# A nanobody against a Neisseria DUF4265 protein

The target is a DUF4265 domain-containing protein from Neisseria, or possibly one domain of it: MKSKLTVVYYDLESNIAEEILSGNIMPDGNFLIQEIPLFAPNLALNDIVAIEREDKMLFFDHLIKASGNTTINIVVLDHFPKDLLAAIEEHSGKIRKNGENYLSVNFPPKKYNSDLKGILNRYEEANILSYREACLGFS

The starting nanobody, numbered sequentially along the chain, is: QVQLAESGGGLVQPGGSLRLSCSASGGILGRGLVGWYRQAPGKQRELVASINSYGDGGTNYADSVKGRFTISRDNVEKRVYLEMNNLKPEDTAVYYCNAAKRRTQYWGQGTQVTVSS

Here is the predicted structure of the unmutated complex.
Amino acid sequence: MKSKLTVVYYDLESNIAEEILSGNIMPDGNFLIQEIPLFAPNLALNDIVAIEREDKMLFFDHLIKASGNTTINIVVLDHFPKDLLAAIEEHSGKIRKNGENYLSVNFPPKKYNSDLKGILNRYEEANILSYREACLGFS
Amino acid sequence: QVQLAESGGGLVQPGGSLRLSCSASGGILGRGLVGWYRQAPGKQRELVASINSYGDGGTNYADSVKGRFTISRDNVEKRVYLEMNNLKPEDTAVYYCNAAKRRTQYWGQGTQVTVSS
Repeated sequence: MKSKLTVVYYDLESNIAEEILSGNIMPDGNFLIQEIPLFAPNLALNDIVAIEREDKMLFFDHLIKASGNTTINIVVLDHFPKDLLAAIEEHSGKIRKNGENYLSVNFPPKKYNSDLKGILNRYEEANILSYREACLGFS
Repeated sequence: QVQLAESGGGLVQPGGSLRLSCSASGGILGRGLVGWYRQAPGKQRELVASINSYGDGGTNYADSVKGRFTISRDNVEKRVYLEMNNLKPEDTAVYYCNAAKRRTQYWGQGTQVTVSS
């Protein structure tokens, strides 16, 4: 059954924040996340999580089974490099954008590796972008 | 009424260690989102460490304490700890435990940590 999950987390400004993620309630009552998380840390696409119900809302409770996917958050400071886009595609990455200068990238298991980290680090050191390893999957 | 309680603060010399503990009535700290904040005189309160219920032990740290502070959770005792090592004078602050359950936040009264010769 398609539904929405509310995830409460501490944001980078030390505030409590909420993110709403689309997914499905499974037959066992757990929730399958079917949207790339933008802000909530330590969660990835296709994670299976336990929930608590309150009124008509579903709240994240805890991880049941990790998908093994990796979530990388990127803030564009200057421009989004074309060779980075090519590398993301080469590593089977999927991009979810939030506005002009923020994106979250999902990588399947074993696709987020040292080569991709090297590219990200070089652009971060050059102040072209900033990135965060929000959820590290299986390597 | 949920009440959080911090303990373990005190006076310590630079380079020393302290372990803070947070407990709550009702077992709320055994799971969920928990953080340690600190507030130094004249400064805004800042989050220094947090832990959630993810299977990977989802912990996050402020850059100023990374490598020196460790947050952990005891799911049996329903307590959260902050192990503070290699303490510096700039770590002097009141430390507060915060728990967030759904849309409600709970705060402790704070415990003073003073790092001085």

None of these binders has been made or tested, and every structure and binding effect described is a computed prediction.

## The CDR2 and CDR3 loops

What does S53G, which removes a small side chain from the binder's CDR2, do to the design? It is predicted to be beneficial. The serine rests against target H62, whereas the glycine only grazes target F60, D61 and H62. Its neighbors gain contacts: binder N52 meets target F60, Y54 meets target H62, and the backbone of T59 hydrogen-bonds to target N42, although binder R103 leaves target F59. Glycine's flexibility may let the loop settle more comfortably. S53G is carried into the working design.

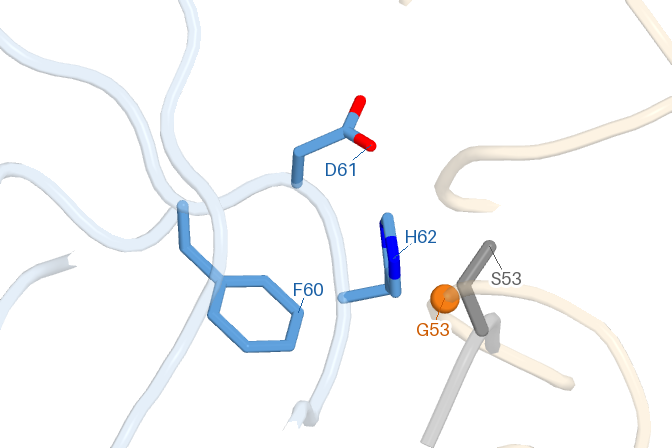
S53G beside target F60, D61 and H62, with the old side chain in gray, the new one in orange and target residues in blue. Only one of the repeated predictions is pictured each time, with dashes for its possible hydrogen bonds; only those that persist from model to model count as bonds in the text.

How does the design respond to Q105I in CDR3? This candidate ranks far lower. The glutamine lies against target I16, so a hydrophobic replacement might seem a natural match, yet with isoleucine the complex cannot be modelled reliably. Branching close to the backbone may fit poorly here, but there are no trustworthy contacts to confirm that. Q105 stays.

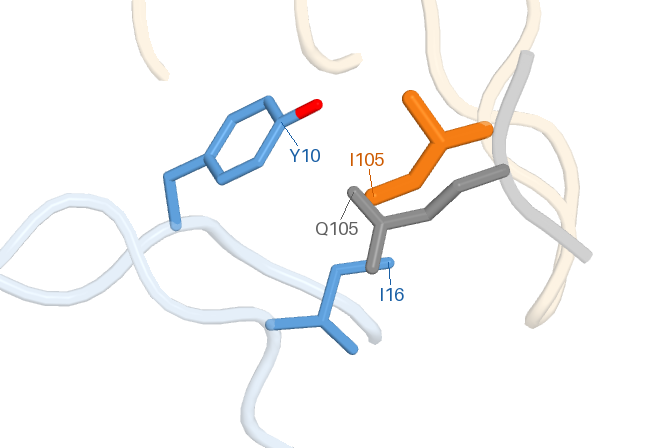
Q105I with target Y10 and I16.

What about T59F, an aromatic substitution at the end of CDR2? It is predicted to be harmful. The threonine's backbone hydrogen bond to target N42 disappears, and the phenylalanine finds no lasting partner. Binder N52 also trades target F60 for Y9 and Y10. The ring seems to rearrange the loop without contributing a contact of its own, and T59 is retained.

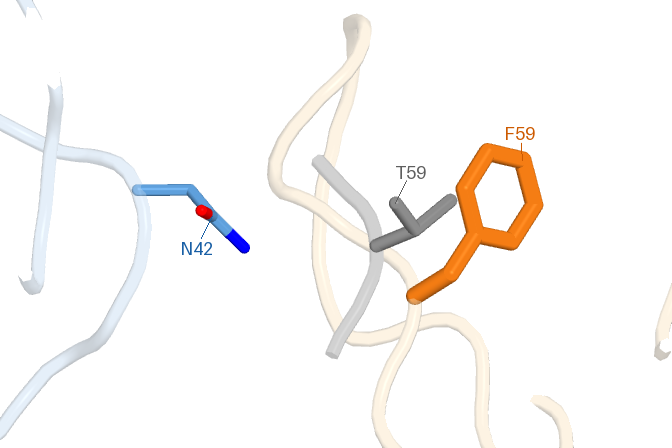
T59F with target N42.

Does K101R, which exchanges one positive residue for another in CDR3, make a difference? The substitution is predicted to be helpful. Lysine and arginine both form a salt bridge with target E52, but arginine's longer reach and broad guanidinium group may engage the carboxylate better. Elsewhere, binder R103 returns to target F59 and N52 hydrogen-bonds to the backbone of target V8. K101R joins S53G in the working design.

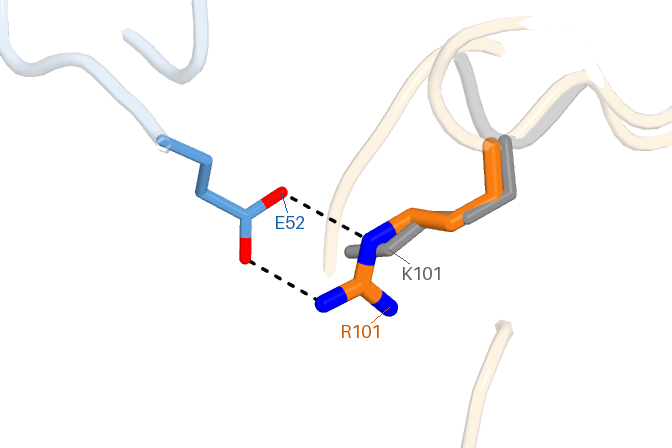
K101R with target E52.

## The middle of CDR2

What follows when Y54G takes an aromatic ring out of CDR2? The candidate ranks higher. Tyrosine leans on target H62, while glycine merely brushes target N42, F60 and L63. Around it, binder G53 now forms a backbone-to-backbone hydrogen bond with target L63, G55 does the same with target N42, and N52 nestles against N42. In exchange, N52 gives up target V8 and F60, and T59 loses its bond to N42.

Removing the ring apparently lets the loop's main chain pair directly with the target's, which seems to outweigh the lost contacts. The working design becomes S53G+Y54G+K101R.

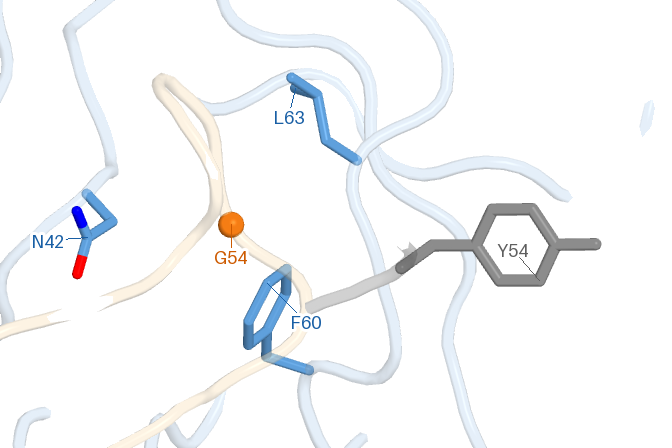
Y54G with target N42, F60 and L63, the old binder superimposed on the new pose.

How does tryptophan fare at the same position, in G54W? It is predicted to be strongly deleterious. Where glycine hardly meets the target, tryptophan lies against target H62, as tyrosine did. The earlier contacts of binder N52 and T59 return, and the backbone bonds from G53 to target L63 and from G55 to target N42 vanish. Both aromatic residues thus give the same arrangement, which supports the idea that bulk here obstructs main-chain pairing. G54 is kept.

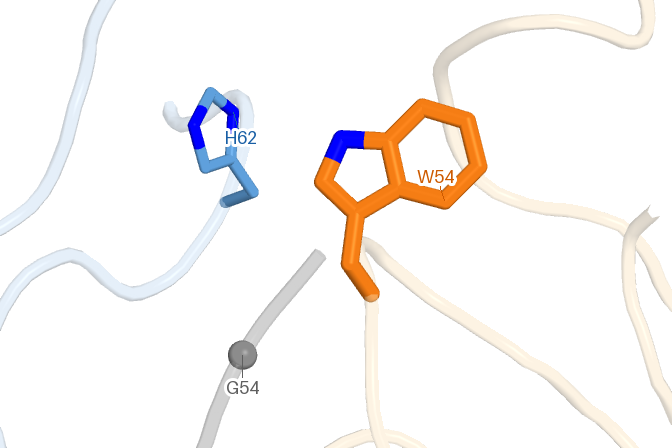
G54W with target H62, the old binder overlaid on the new pose.

## CDR1 and the neighboring CDR2 surface

What is the effect of L33N, which makes a CDR1 position polar? The design ranks much lower. Leucine covers target V8, Y9 and Y10, a strand segment whose hydrophobic and aromatic side chains suit it. Asparagine keeps touching Y10 and hydrogen-bonds to the backbone of V8, but loses Y9. The CDR2 backbone bonds to target L63 and N42 also go. The leucine probably both buries nonpolar surface and helps position the adjacent loop, so it remains.

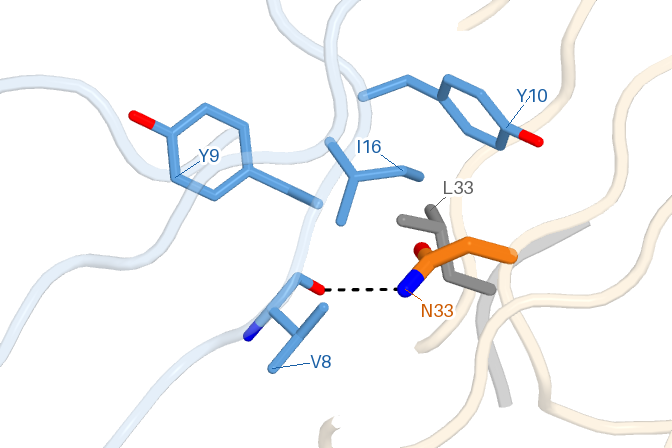
L33N with target V8, Y9, Y10 and I16.

Back in CDR2, what does the flexible side chain of G53M do? It is predicted to be harmful. The glycine's backbone bond to target L63 is lost, and methionine makes no consistent contact in its place. Binder N52 gains a bond to the backbone of target D61 and T59 gains one to target N42, but G55 and framework residue N60 lose bonds to N42. Methionine seems poorly suited to the loop shape that allows the pairing, and G53 stays.

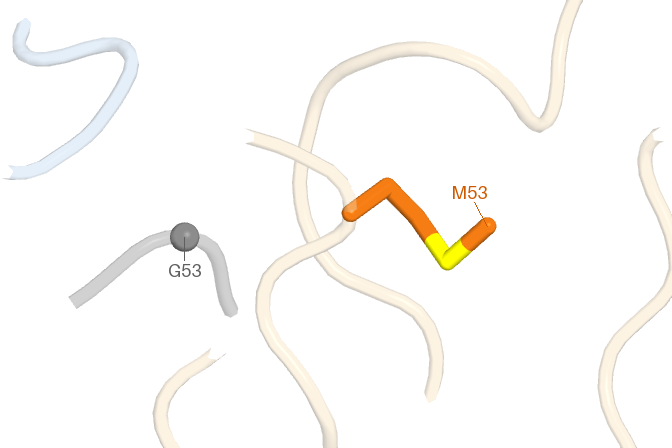
G53M, with the old binder superimposed on the new pose and no target residue near enough to draw.

And G58N, farther along the loop? This substitution is predicted to be very harmful. Glycine only skims target N42, and asparagine makes fuller contact with it. However, binder N52 moves from target N42 to F60, and the backbone bonds of G53 and G55 break. A side chain here may crowd the space around N42, so that a local gain costs the loop its fit. The working design keeps G58.

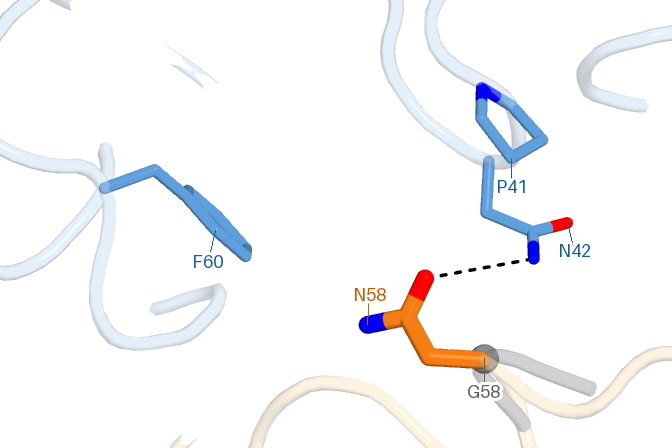
G58N with target P41, N42 and F60.

What happens with a longer polar residue at position 59, in T59Q? The candidate ranks far lower. Threonine now has only a glancing contact with target N42, while glutamine hydrogen-bonds to it through its backbone. Again binder N52 shifts to target F60, and G53 and G55 lose their main-chain partners. The bond from position 59 appears to belong to a competing, less favorable loop arrangement. T59 stays.

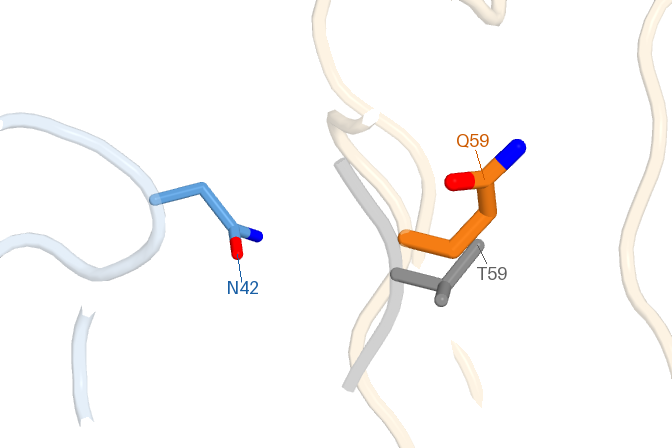
T59Q with target N42.

How does T59Y compare with the working design? It is predicted to be neutral. Tyrosine, like threonine, scarcely reaches target N42, and the CDR2 pairing survives, though binder N98 loses its backbone bond to target Y10. Size alone therefore cannot explain position 59. Phenylalanine was tried while Y54 was still present, and the contacts do not reveal why glutamine disturbs the loop when tyrosine does not. T59Y is not adopted.

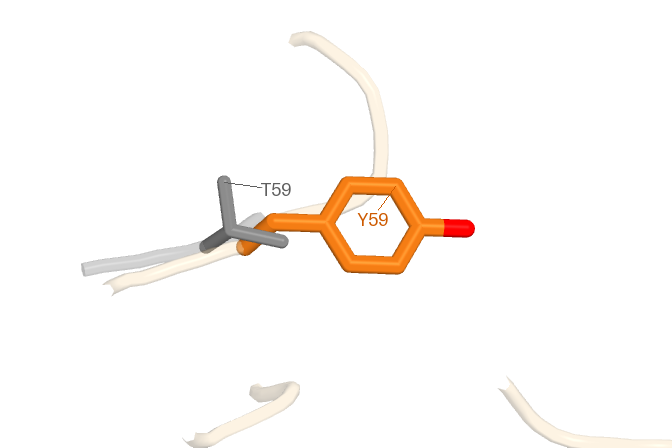
T59Y, with no target residue close enough to be shown.

What does tyrosine do at position 53, in G53Y? It is predicted to be highly deleterious. In place of glycine's bond to target L63, the ring contacts target V7, Y9, P41, L43 and F60, and the residue hydrogen-bonds to the backbone of P41. But the whole binder shifts: G35 loses its backbone bond to target Y10, framework residue Y37 leaves Y10, and R31 loses a salt bridge with target E52. The new contacts seem to come at the expense of more valuable ones, so G53 remains.

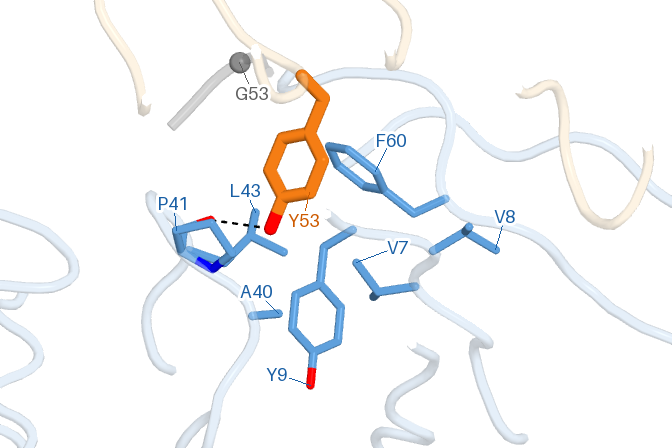
G53Y with target V7, V8, Y9, A40, P41, L43 and F60, the old binder overlaid on the new pose.

What about the smaller, polar G53N? This one is predicted to be harmless. Asparagine preserves the backbone bond to target L63 and also touches target H62, while binder D56 gains contacts with target C135 and L136. Like glycine, asparagine readily adopts backbone angles that are awkward for serine, methionine and tyrosine, which could account for the pattern at this position. With no clear gain, the working design is unchanged.

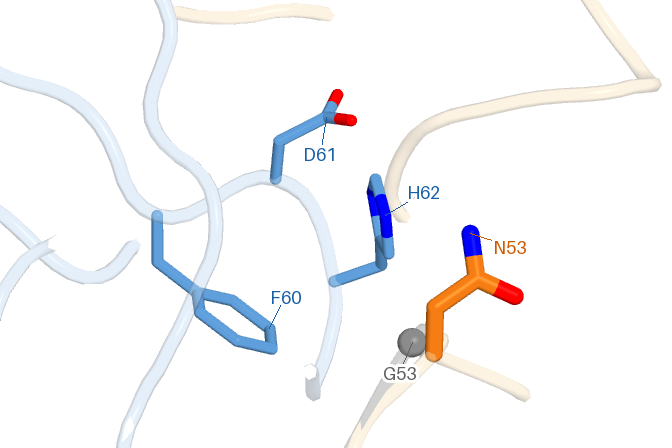
G53N with target F60, D61 and H62.

## Backbone positions in CDR1 and CDR2

What comes of G35F, at the end of CDR1? The design ranks much lower. The glycine hydrogen-bonds through its backbone to target Y10, and with phenylalanine no dependable bound structure emerges. Binder L33, Y37, L47, S50 and N98 all gather around Y10, so the absence of a side chain at 35 plausibly leaves room for that target ring. G35 is retained.

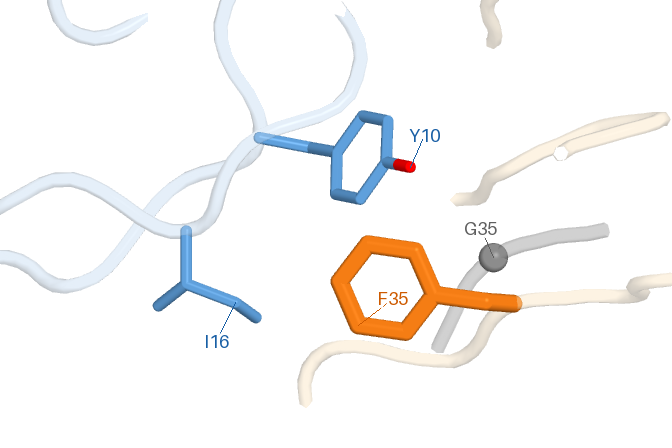
G35F with target Y10 and I16.

How does CDR2 take the rigid proline of D56P? The substitution is predicted to be neutral. Aspartate lightly touches target N42 and L136, and proline just reaches L136. Binder G58 gains a backbone bond to target N42, while N52 loses its packing there and N60 its hydrogen bond. The backbone pairing of G53 and G55 holds, which may be why little changes overall. D56 stays.

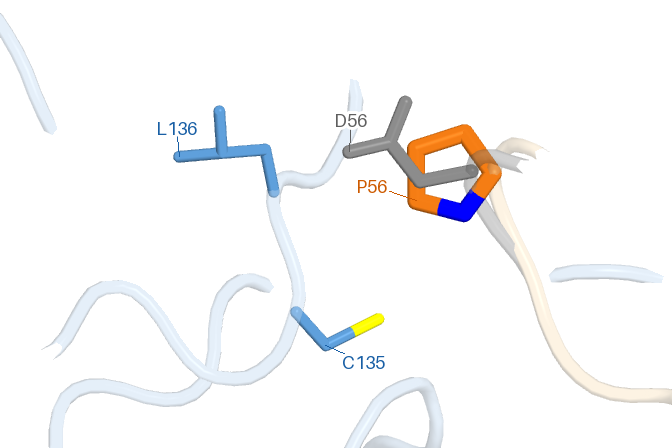
D56P with target C135 and L136.

## The whole interface

The best design is S53G+Y54G+K101R, which ranks far higher than the start and has a confidently predicted interface. Its sequence is: QVQLAESGGGLVQPGGSLRLSCSASGGILGRGLVGWYRQAPGKQRELVASINGGGDGGTNYADSVKGRFTISRDNVEKRVYLEMNNLKPEDTAVYYCNAARRRTQYWGQGTQVTVSS

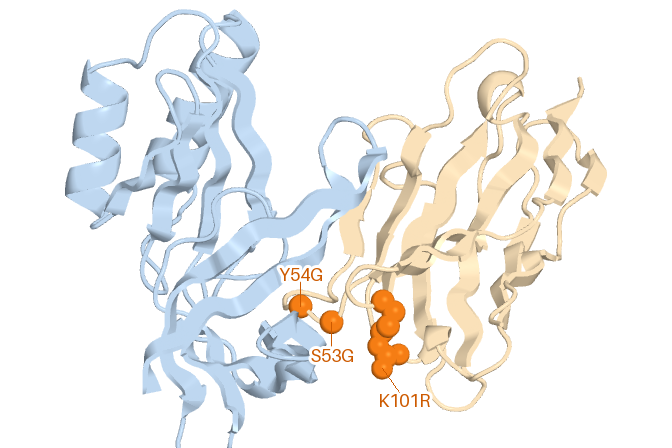
The final complex, with the target in pale blue, the binder in pale orange and the positions that differ from the start as orange spheres.

The predictions favor a close fit around target Y10, with hydrophobic L33 along the strand and glycine at binder position 35. Binder Y37, L47, S50 and N98 complete that site, although they were not varied. Nearby, glutamine is preferred to isoleucine at 105, against target I16.

The target's acidic residues are met by arginines: binder R31 pairs with E52 and D61, R101 with E52, R102 with E52 and E54, and R103 with E18. Only position 101 was varied, and there arginine ranks above lysine.

At target N42 and L63, the predictions favor main-chain pairing with CDR2, with glycine at binder positions 54 and 58, and glycine or asparagine at 53. There is some latitude for proline at 56 and tyrosine at 59. They disfavor aromatic rings at 35, 53 and 54, methionine at 53, asparagine at 33 and 58, and glutamine at 59. On this target, an added contact tends to be a poor trade when it displaces the CDR2 backbone or loosens the fit around Y10.